The target was the bacteriocin immunity protein from Lactobacillaceae, possibly a single domain of it, and the binder was a nanobody.

Target sequence: MTFKKPDADWLHDSLSELLSNNIISDTEKSIFVSAKKALEKTKNDRSVVSLLKSQLTPLAINQKLTAVSVQFFNELSQRYIGPTGIGGRDVLFNI

Starting nanobody: DVQLQASGGGSVQAGGSLRLSCVASQNIDSLRSLGWYRQVPGSQRERVALIGFGLNIYAGSVEGRFTISRDNAKNSIYLQMNNLKPEDSAVYYCRAFKGQVYWGQGTQVTVSS

Every structure and every effect described here was computed with a structure prediction model, and none has been confirmed by experiment.

## F53H with R95N

The first mutant changed two binder loops at once (residues are numbered sequentially along each chain). In CDR2, F53 lay against the target's E17, L18, I23 and V68. In CDR3, R95 hydrogen-bonded to the side chain and backbone of the target's S20. The swaps were F53H and R95N.

Introducing the pair gave a large predicted decline in binding, and the starting design remained the reference. The model could not place this mutant with confidence, so there were no new contacts to read. Histidine is smaller and more polar than phenylalanine, which probably suits the greasy L18, I23 and V68 less well, but the share of each swap is unknown.

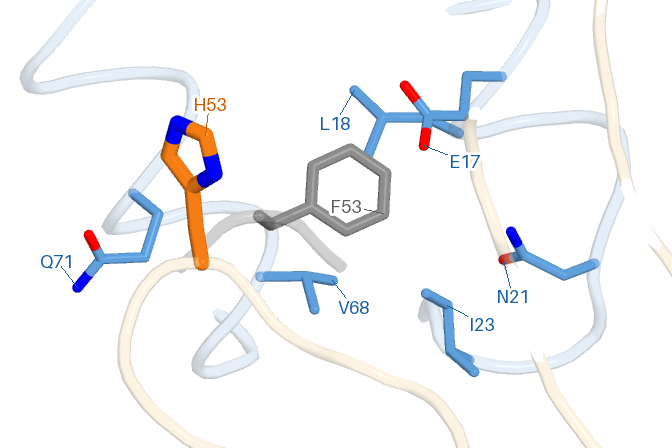
Close-up of F53H laid onto the earlier design's pose, with the old side chain in gray, the new one in orange and target residues, including E17, L18, I23 and V68, in blue. Throughout, dashed lines are the polar contacts of just the one model drawn; some don't hold up in repeat predictions, and the text doesn't count them.

## R95P with F97T

Both swaps fell in CDR3. R95 held S20 through its hydrogen bonds, and F97 rested on the target's S16 and E17. The mutant carried R95P and F97T.

Binding was evaluated for the pair, which was predicted to hurt it badly; the reference stayed as it was. Again the pose was too uncertain to yield contacts. Proline has no side-chain group for hydrogen bonding, so the link to S20 was probably lost, while threonine offers much less surface than phenylalanine.

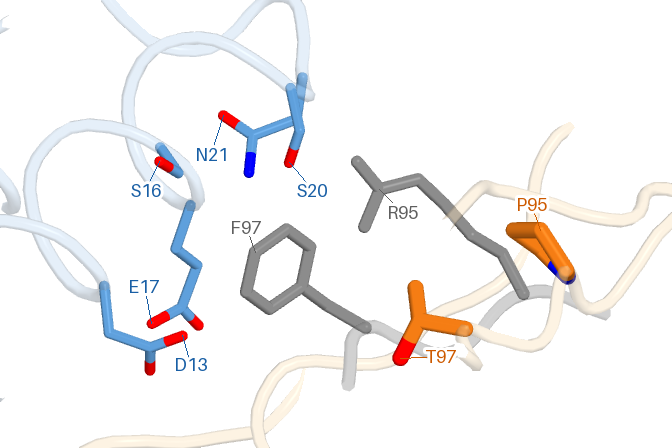
Close-up of R95P and F97T laid onto the earlier design's pose, with the target's D13, S16, E17 and S20 drawn.

## S33N with G99E

S33, in CDR1, touched the target's E17 and hydrogen-bonded to it through both its side chain and its backbone. G99, in CDR3, sat only loosely near D13. The swaps were S33N and G99E.

The binder with both should bind the target far less avidly than the reference, according to the prediction, so neither was kept. The model settled on no reliable arrangement. One plausible reason is charge: glutamate at 99 would bring a negative group close to the acidic D13. Asparagine at 33 may have contributed too.

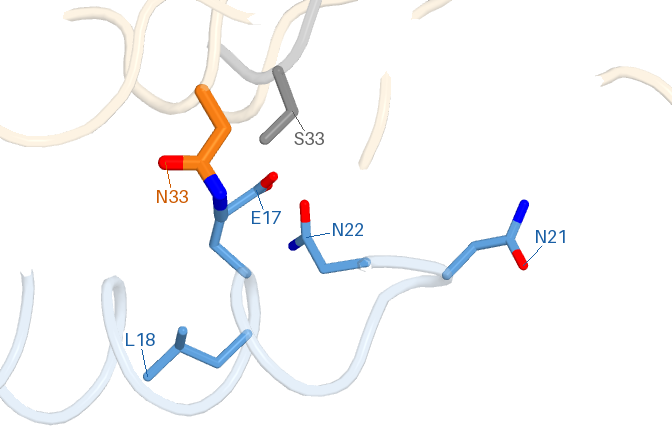
Close-up of S33N, with the target's E17, L18, N21 and N22 drawn.

## R95A with F97K

This mutant returned to the two CDR3 positions, where R95 bonded to S20 and F97 covered S16 and E17. It carried R95A and F97K.

Once the two were introduced, the predicted interaction between binder and target weakened greatly, and the reference was unchanged. No trustworthy contacts came out of the model. Alanine cannot make the side-chain hydrogen bonds that arginine made to S20, which may explain part of the loss. Lysine's positive charge near E17 evidently did not make up for the whole change.

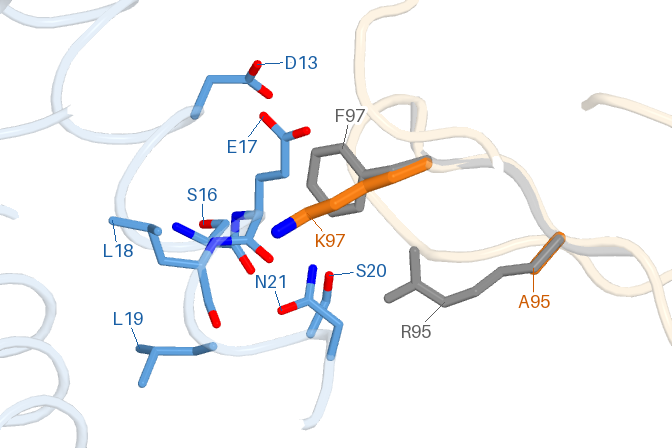
Close-up of R95A and F97K laid onto the earlier design's pose, with the target's D13, S16, E17 and S20 drawn.

## R32D

Here a single CDR1 residue changed. R32 lay on the target's E17 and formed a salt bridge with it. The swap was R32D.

Introducing R32D gave a large predicted decline in binding, this time with no second swap to share the blame. The reference stood. The pose was unresolved, but the chemistry is suggestive: aspartate removes the salt bridge and puts a negative charge where the target already has E17, with D13 nearby.

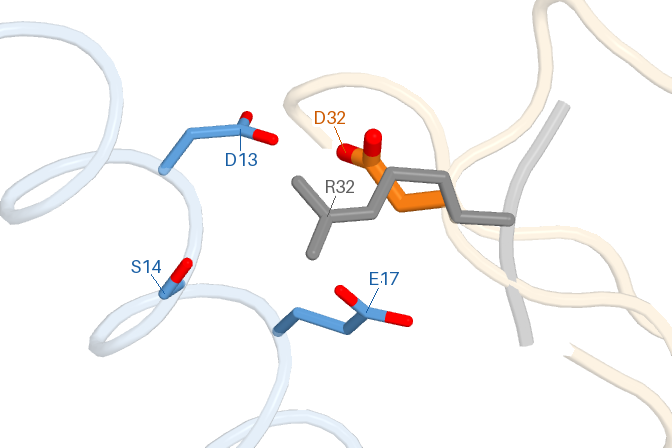
Close-up of R32D laid onto the earlier design's pose, with the target's D13, S14 and E17 drawn.

## S33A with F97Y

S33 was still bonded to E17 from CDR1, and F97 still packed against S16 and E17 from CDR3. The swaps were S33A and F97Y.

Binding was evaluated for the pair, which was predicted to hurt it severely, and the mutant was dropped. The model gave no dependable view of the new interface. Alanine lacks the hydroxyl that let the S33 side chain hydrogen-bond to E17, a likely part of the cost. Whether tyrosine at 97 also did harm cannot be told from this mutant.

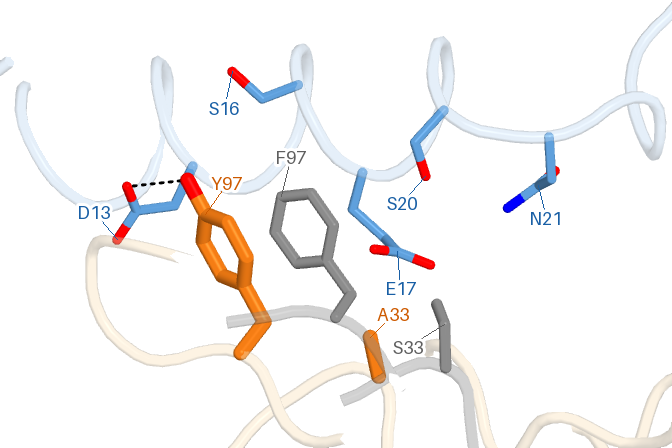
Close-up of S33A and F97Y, with the target's D13, S16, E17 and S20 drawn.

## R32K with L50H

R32 again held E17 by its salt bridge, while L50, in CDR2, sat at the edge of contact with N21 and I23. The swaps were R32K and L50H.

The binder with these two should bind the target less avidly than the reference, by a plain margin in the prediction, so the reference was kept. K32 now lay against D13, without the salt bridge to E17. H50 stayed peripheral, near E17, N21 and I23. Elsewhere, S33 lost its backbone hydrogen bond to E17, and F53 gave up I23 for S14 and F72. Losing the charge pairing at E17 probably mattered, though L50H may have played a part.

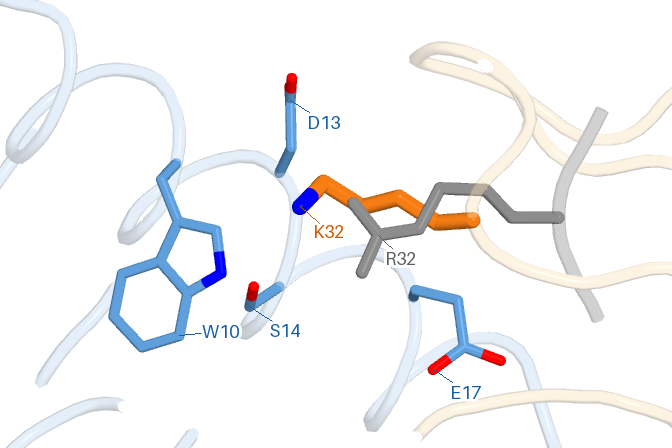
Close-up of R32K, with the target's W10, D13, S14 and E17 drawn.

## R32Y

The same CDR1 position changed alone, with R32 and its salt bridge to E17 as the starting point. The swap was R32Y.

Once R32Y was introduced, the predicted interaction between binder and target strengthened plainly, and this mutant became the reference. Y32 packed on D13, S14 and E17 and hydrogen-bonded to S14. R95 left S20 and formed a salt bridge with E17, Y37 in the framework bonded to N21, and the backbone of G99 bonded to D13. S33 lost its backbone bond to E17. Tyrosine's broad aromatic ring and hydroxyl probably suited this mixed surface, while R95 took over the charge pairing.

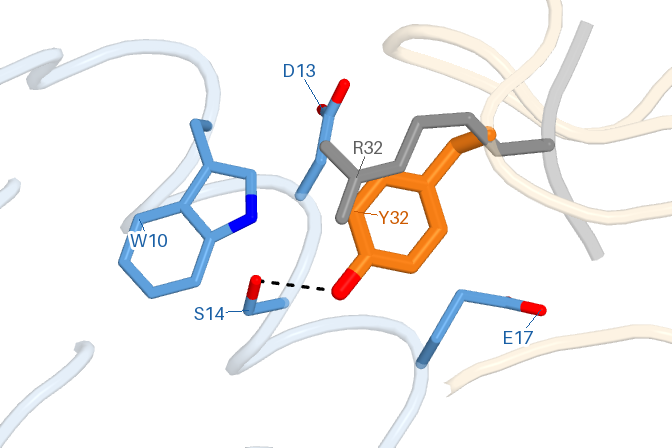
Close-up of R32Y, with the old binder laid onto the new pose and the target's W10, D13, S14 and E17 drawn.

## F53Y with F97V

In the new reference, F53 in CDR2 still covered E17, L18, I23 and V68, and F97 in CDR3 now reached D13 as well as S16 and E17. The swaps were F53Y and F97V.

Introducing them gave a large predicted decline in binding, and both were discarded. The model no longer held a confident pose. Tyrosine adds a polar hydroxyl to a ring surrounded largely by greasy residues, and valine is much smaller than phenylalanine; either could have hurt.

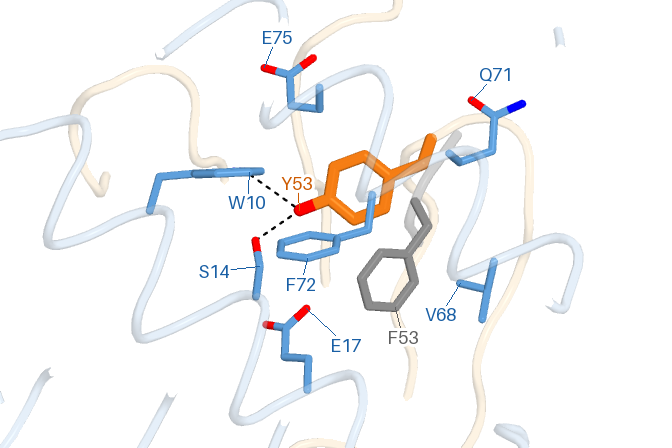
Close-up of F53Y, with the target's W10, S14, E17, V68 and F72 among the residues drawn.

## G52L with L55M

Both swaps were in CDR2. G52 had no lasting contact with the target, while L55 packed on A67, V68 and Q71. The mutant carried G52L and L55M.

Binding was evaluated for the pair, which was predicted to help it plainly, and both were carried forward in the new reference. L52 now packed on E17, and M55 kept A67 and V68. S33 regained packing on E17, and F53 touched W10 and S14. Y32, though, lost its contacts with S14 and E17. Leucine probably helped by supplying a greasy side chain where glycine had none, although this mutant alone cannot separate the two swaps.

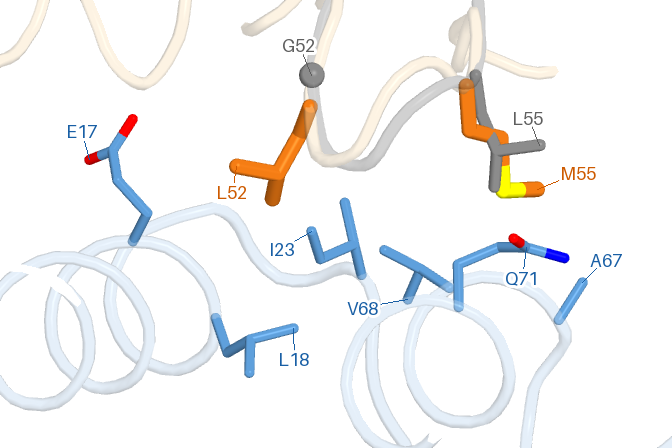
Close-up of G52L and L55M, with the target's E17, L18, I23, A67, V68 and Q71 drawn.

## S33R with F97Y

S33 hydrogen-bonded to E17 through its side chain, and F97 packed on D13 and E17. The swaps were S33R and F97Y.

The binder with both should bind the target far less avidly than the reference, the model predicted, and the reference was retained. R33 still lay on E17 but without a hydrogen bond or salt bridge, and Y97 kept only D13. Y32 also lost D13, L50 lost N21 and I57 lost V68. Arginine is far bulkier than serine and may have disturbed the fit around it, but F97Y was present too.

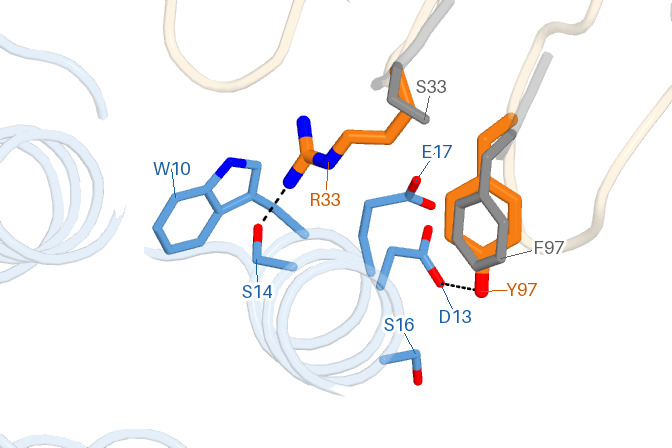
Close-up of S33R and F97Y, with the target's W10, D13, S14, S16 and E17 drawn.

## M55L

This mutant restored leucine at one CDR2 position while L52 stayed in place. M55 packed on A67 and V68. The swap was M55L.

Once M55L was introduced, the predicted interaction between binder and target persisted essentially unaltered, and the reference kept M55. L55 packed on A67 and V68 and also reached Q71. Both side chains are greasy and similar in size, so they are probably interchangeable here. That also suggests that G52L, rather than L55M, brought most of the earlier gain.

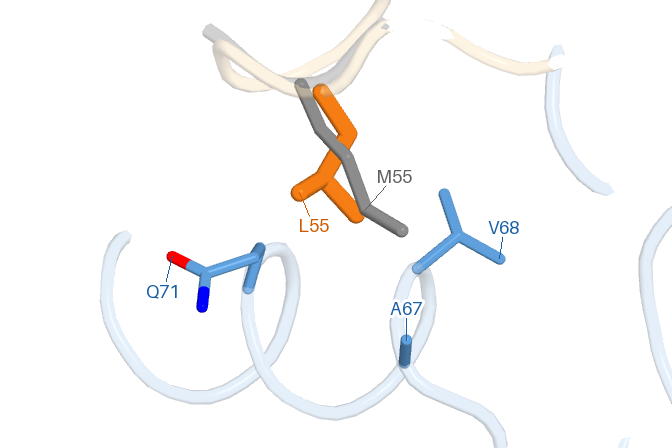
Close-up of M55L, with the target's A67, V68 and Q71 drawn.

## Y32I with F97R

Y32, in CDR1, now packed on W10 and D13, and F97, in CDR3, on D13 and E17. The swaps were Y32I and F97R.

Introducing the pair gave a plain predicted improvement in binding, and both passed into the new reference. I32 packed on W10, D13 and E17. R97 lay on D13, S16 and E17, formed a salt bridge with E17 and hydrogen-bonded to S20. L52 also gained V68, while F53 lost W10. Arginine's positive charge suits this acidic patch, a likely source of the gain, but the effect of Y32I was never isolated.

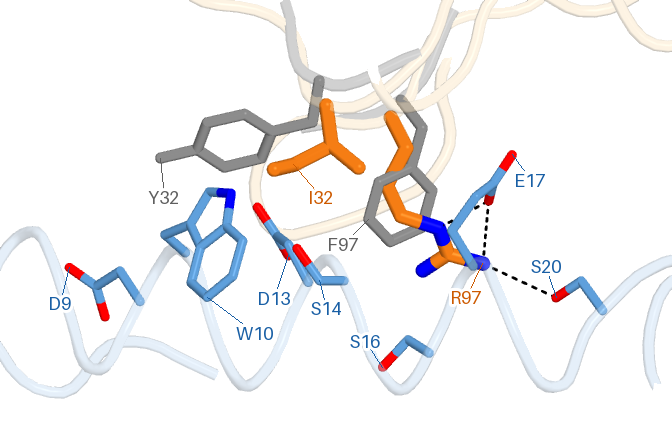
Close-up of Y32I and F97R, with the target's W10, D13, S16, E17 and S20 among the residues drawn.

## L52Y

L52, in CDR2, packed on E17 and V68. The swap was L52Y, on its own.

Binding was evaluated for L52Y, which was predicted to hurt it badly, so L52 remained in the reference. Yet Y52 touched more of the target: E17, L18, I23 and V68, plus a hydrogen bond to the backbone of S14. Around it, I32 lost W10, and F53 traded S14 and L18 for W10 and E75. The contacts do not really explain so large a loss; tyrosine's bulk may have pushed its neighbors out of better positions.

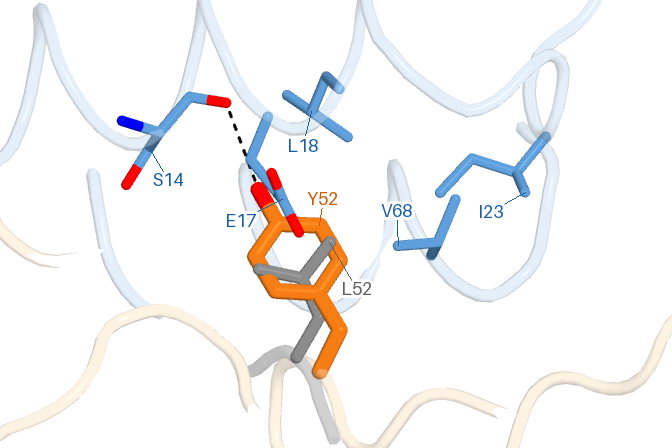
Close-up of L52Y, with the target's S14, E17, L18, I23 and V68 drawn.

## L52F with R95H

L52 still packed on E17 and V68, and R95 in CDR3 held its salt bridge with E17. The swaps were L52F and R95H.

The binder with both should bind the target far less avidly than the reference, on the model's prediction, and neither was kept. F52 spread over E17, L18, I23 and V68, but H95 was left only skirting E17. I32 lost E17, and F53 lost L18 and V68. The broken salt bridge is one likely cause, and the bulk of phenylalanine may be another.

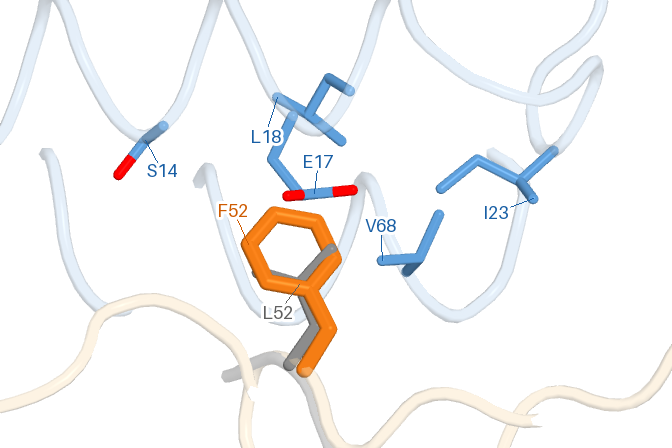
Close-up of L52F, with the target's S14, E17, L18, I23 and V68 drawn.

## G99T

G99, in CDR3, bonded to D13 through its backbone. The swap was G99T.

Once G99T was introduced, the predicted interaction between binder and target persisted about as before, and G99 was kept. T99 lost the backbone hydrogen bond and hovered near M1, T2 and D13, while R97 lost its contact with D13. The bond from G99 therefore probably carried little weight in the prediction.

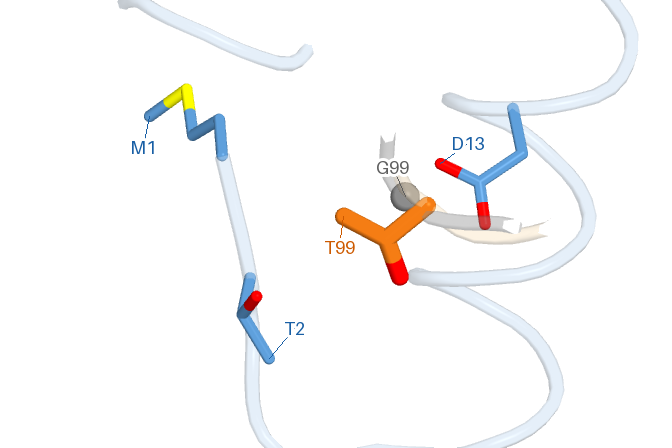
Close-up of G99T, with the target's M1, T2 and D13 drawn.

## I57R

I57, in CDR2, packed on I23 and V68. The swap was I57R.

Introducing I57R gave a large predicted decline in binding, and I57 stayed. R57 touched only I23, F53 lost Q71, and R97 lost its hydrogen bond to S20. A charged side chain probably sits poorly between two greasy target residues.

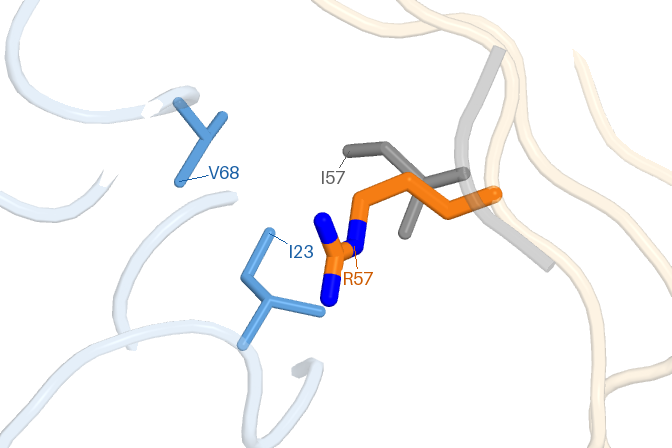
Close-up of I57R, with the target's I23 and V68 drawn.

## What this target wants

The best design was therefore the reference carrying R32I, G52L, L55M and F97R, predicted to bind far better than the starting nanobody.

Final nanobody: DVQLQASGGGSVQAGGSLRLSCVASQNIDSLISLGWYRQVPGSQRERVALILFGMNIYAGSVEGRFTISRDNAKNSIYLQMNNLKPEDSAVYYCRARKGQVYWGQGTQVTVSS

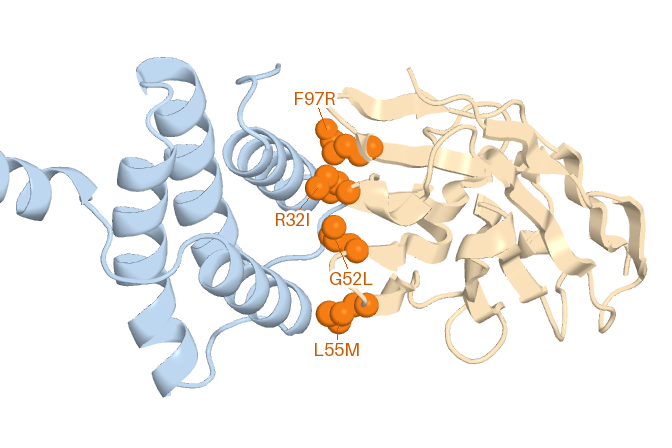
The whole final complex, with the target in pale blue, the binder in pale orange and the side chains that differ from the start as orange spheres.

The predictions favor a binder that is greasy on one side and positively charged on the other. CDR2 serves the target's I23, A67, V68 and neighboring greasy residues. Leucine suits position 52, where tyrosine alone was costly and phenylalanine failed alongside R95H. Position 55 accepts leucine or methionine. Isoleucine belongs at 57, and arginine there should be avoided. Phenylalanine looks best at 53, though histidine and tyrosine were tried only with partners.

Around D13 and E17, the predictions favor arginine at 95 and 97. Every replacement of R95 did badly, always in company. R97 improved matters together with Y32I, whereas F97K failed beside R95A, so the charge at 97 seems to need R95 intact. Position 32 favors an uncharged side chain that packs well: tyrosine helped alone and isoleucine helped with F97R, while aspartate was harmful. Small, hydrogen-bonding serine looks best at 33, again with the caveat that its replacements came in pairs. Position 99 tolerates glycine or threonine, but adding an acid there, so close to D13, looks unwise.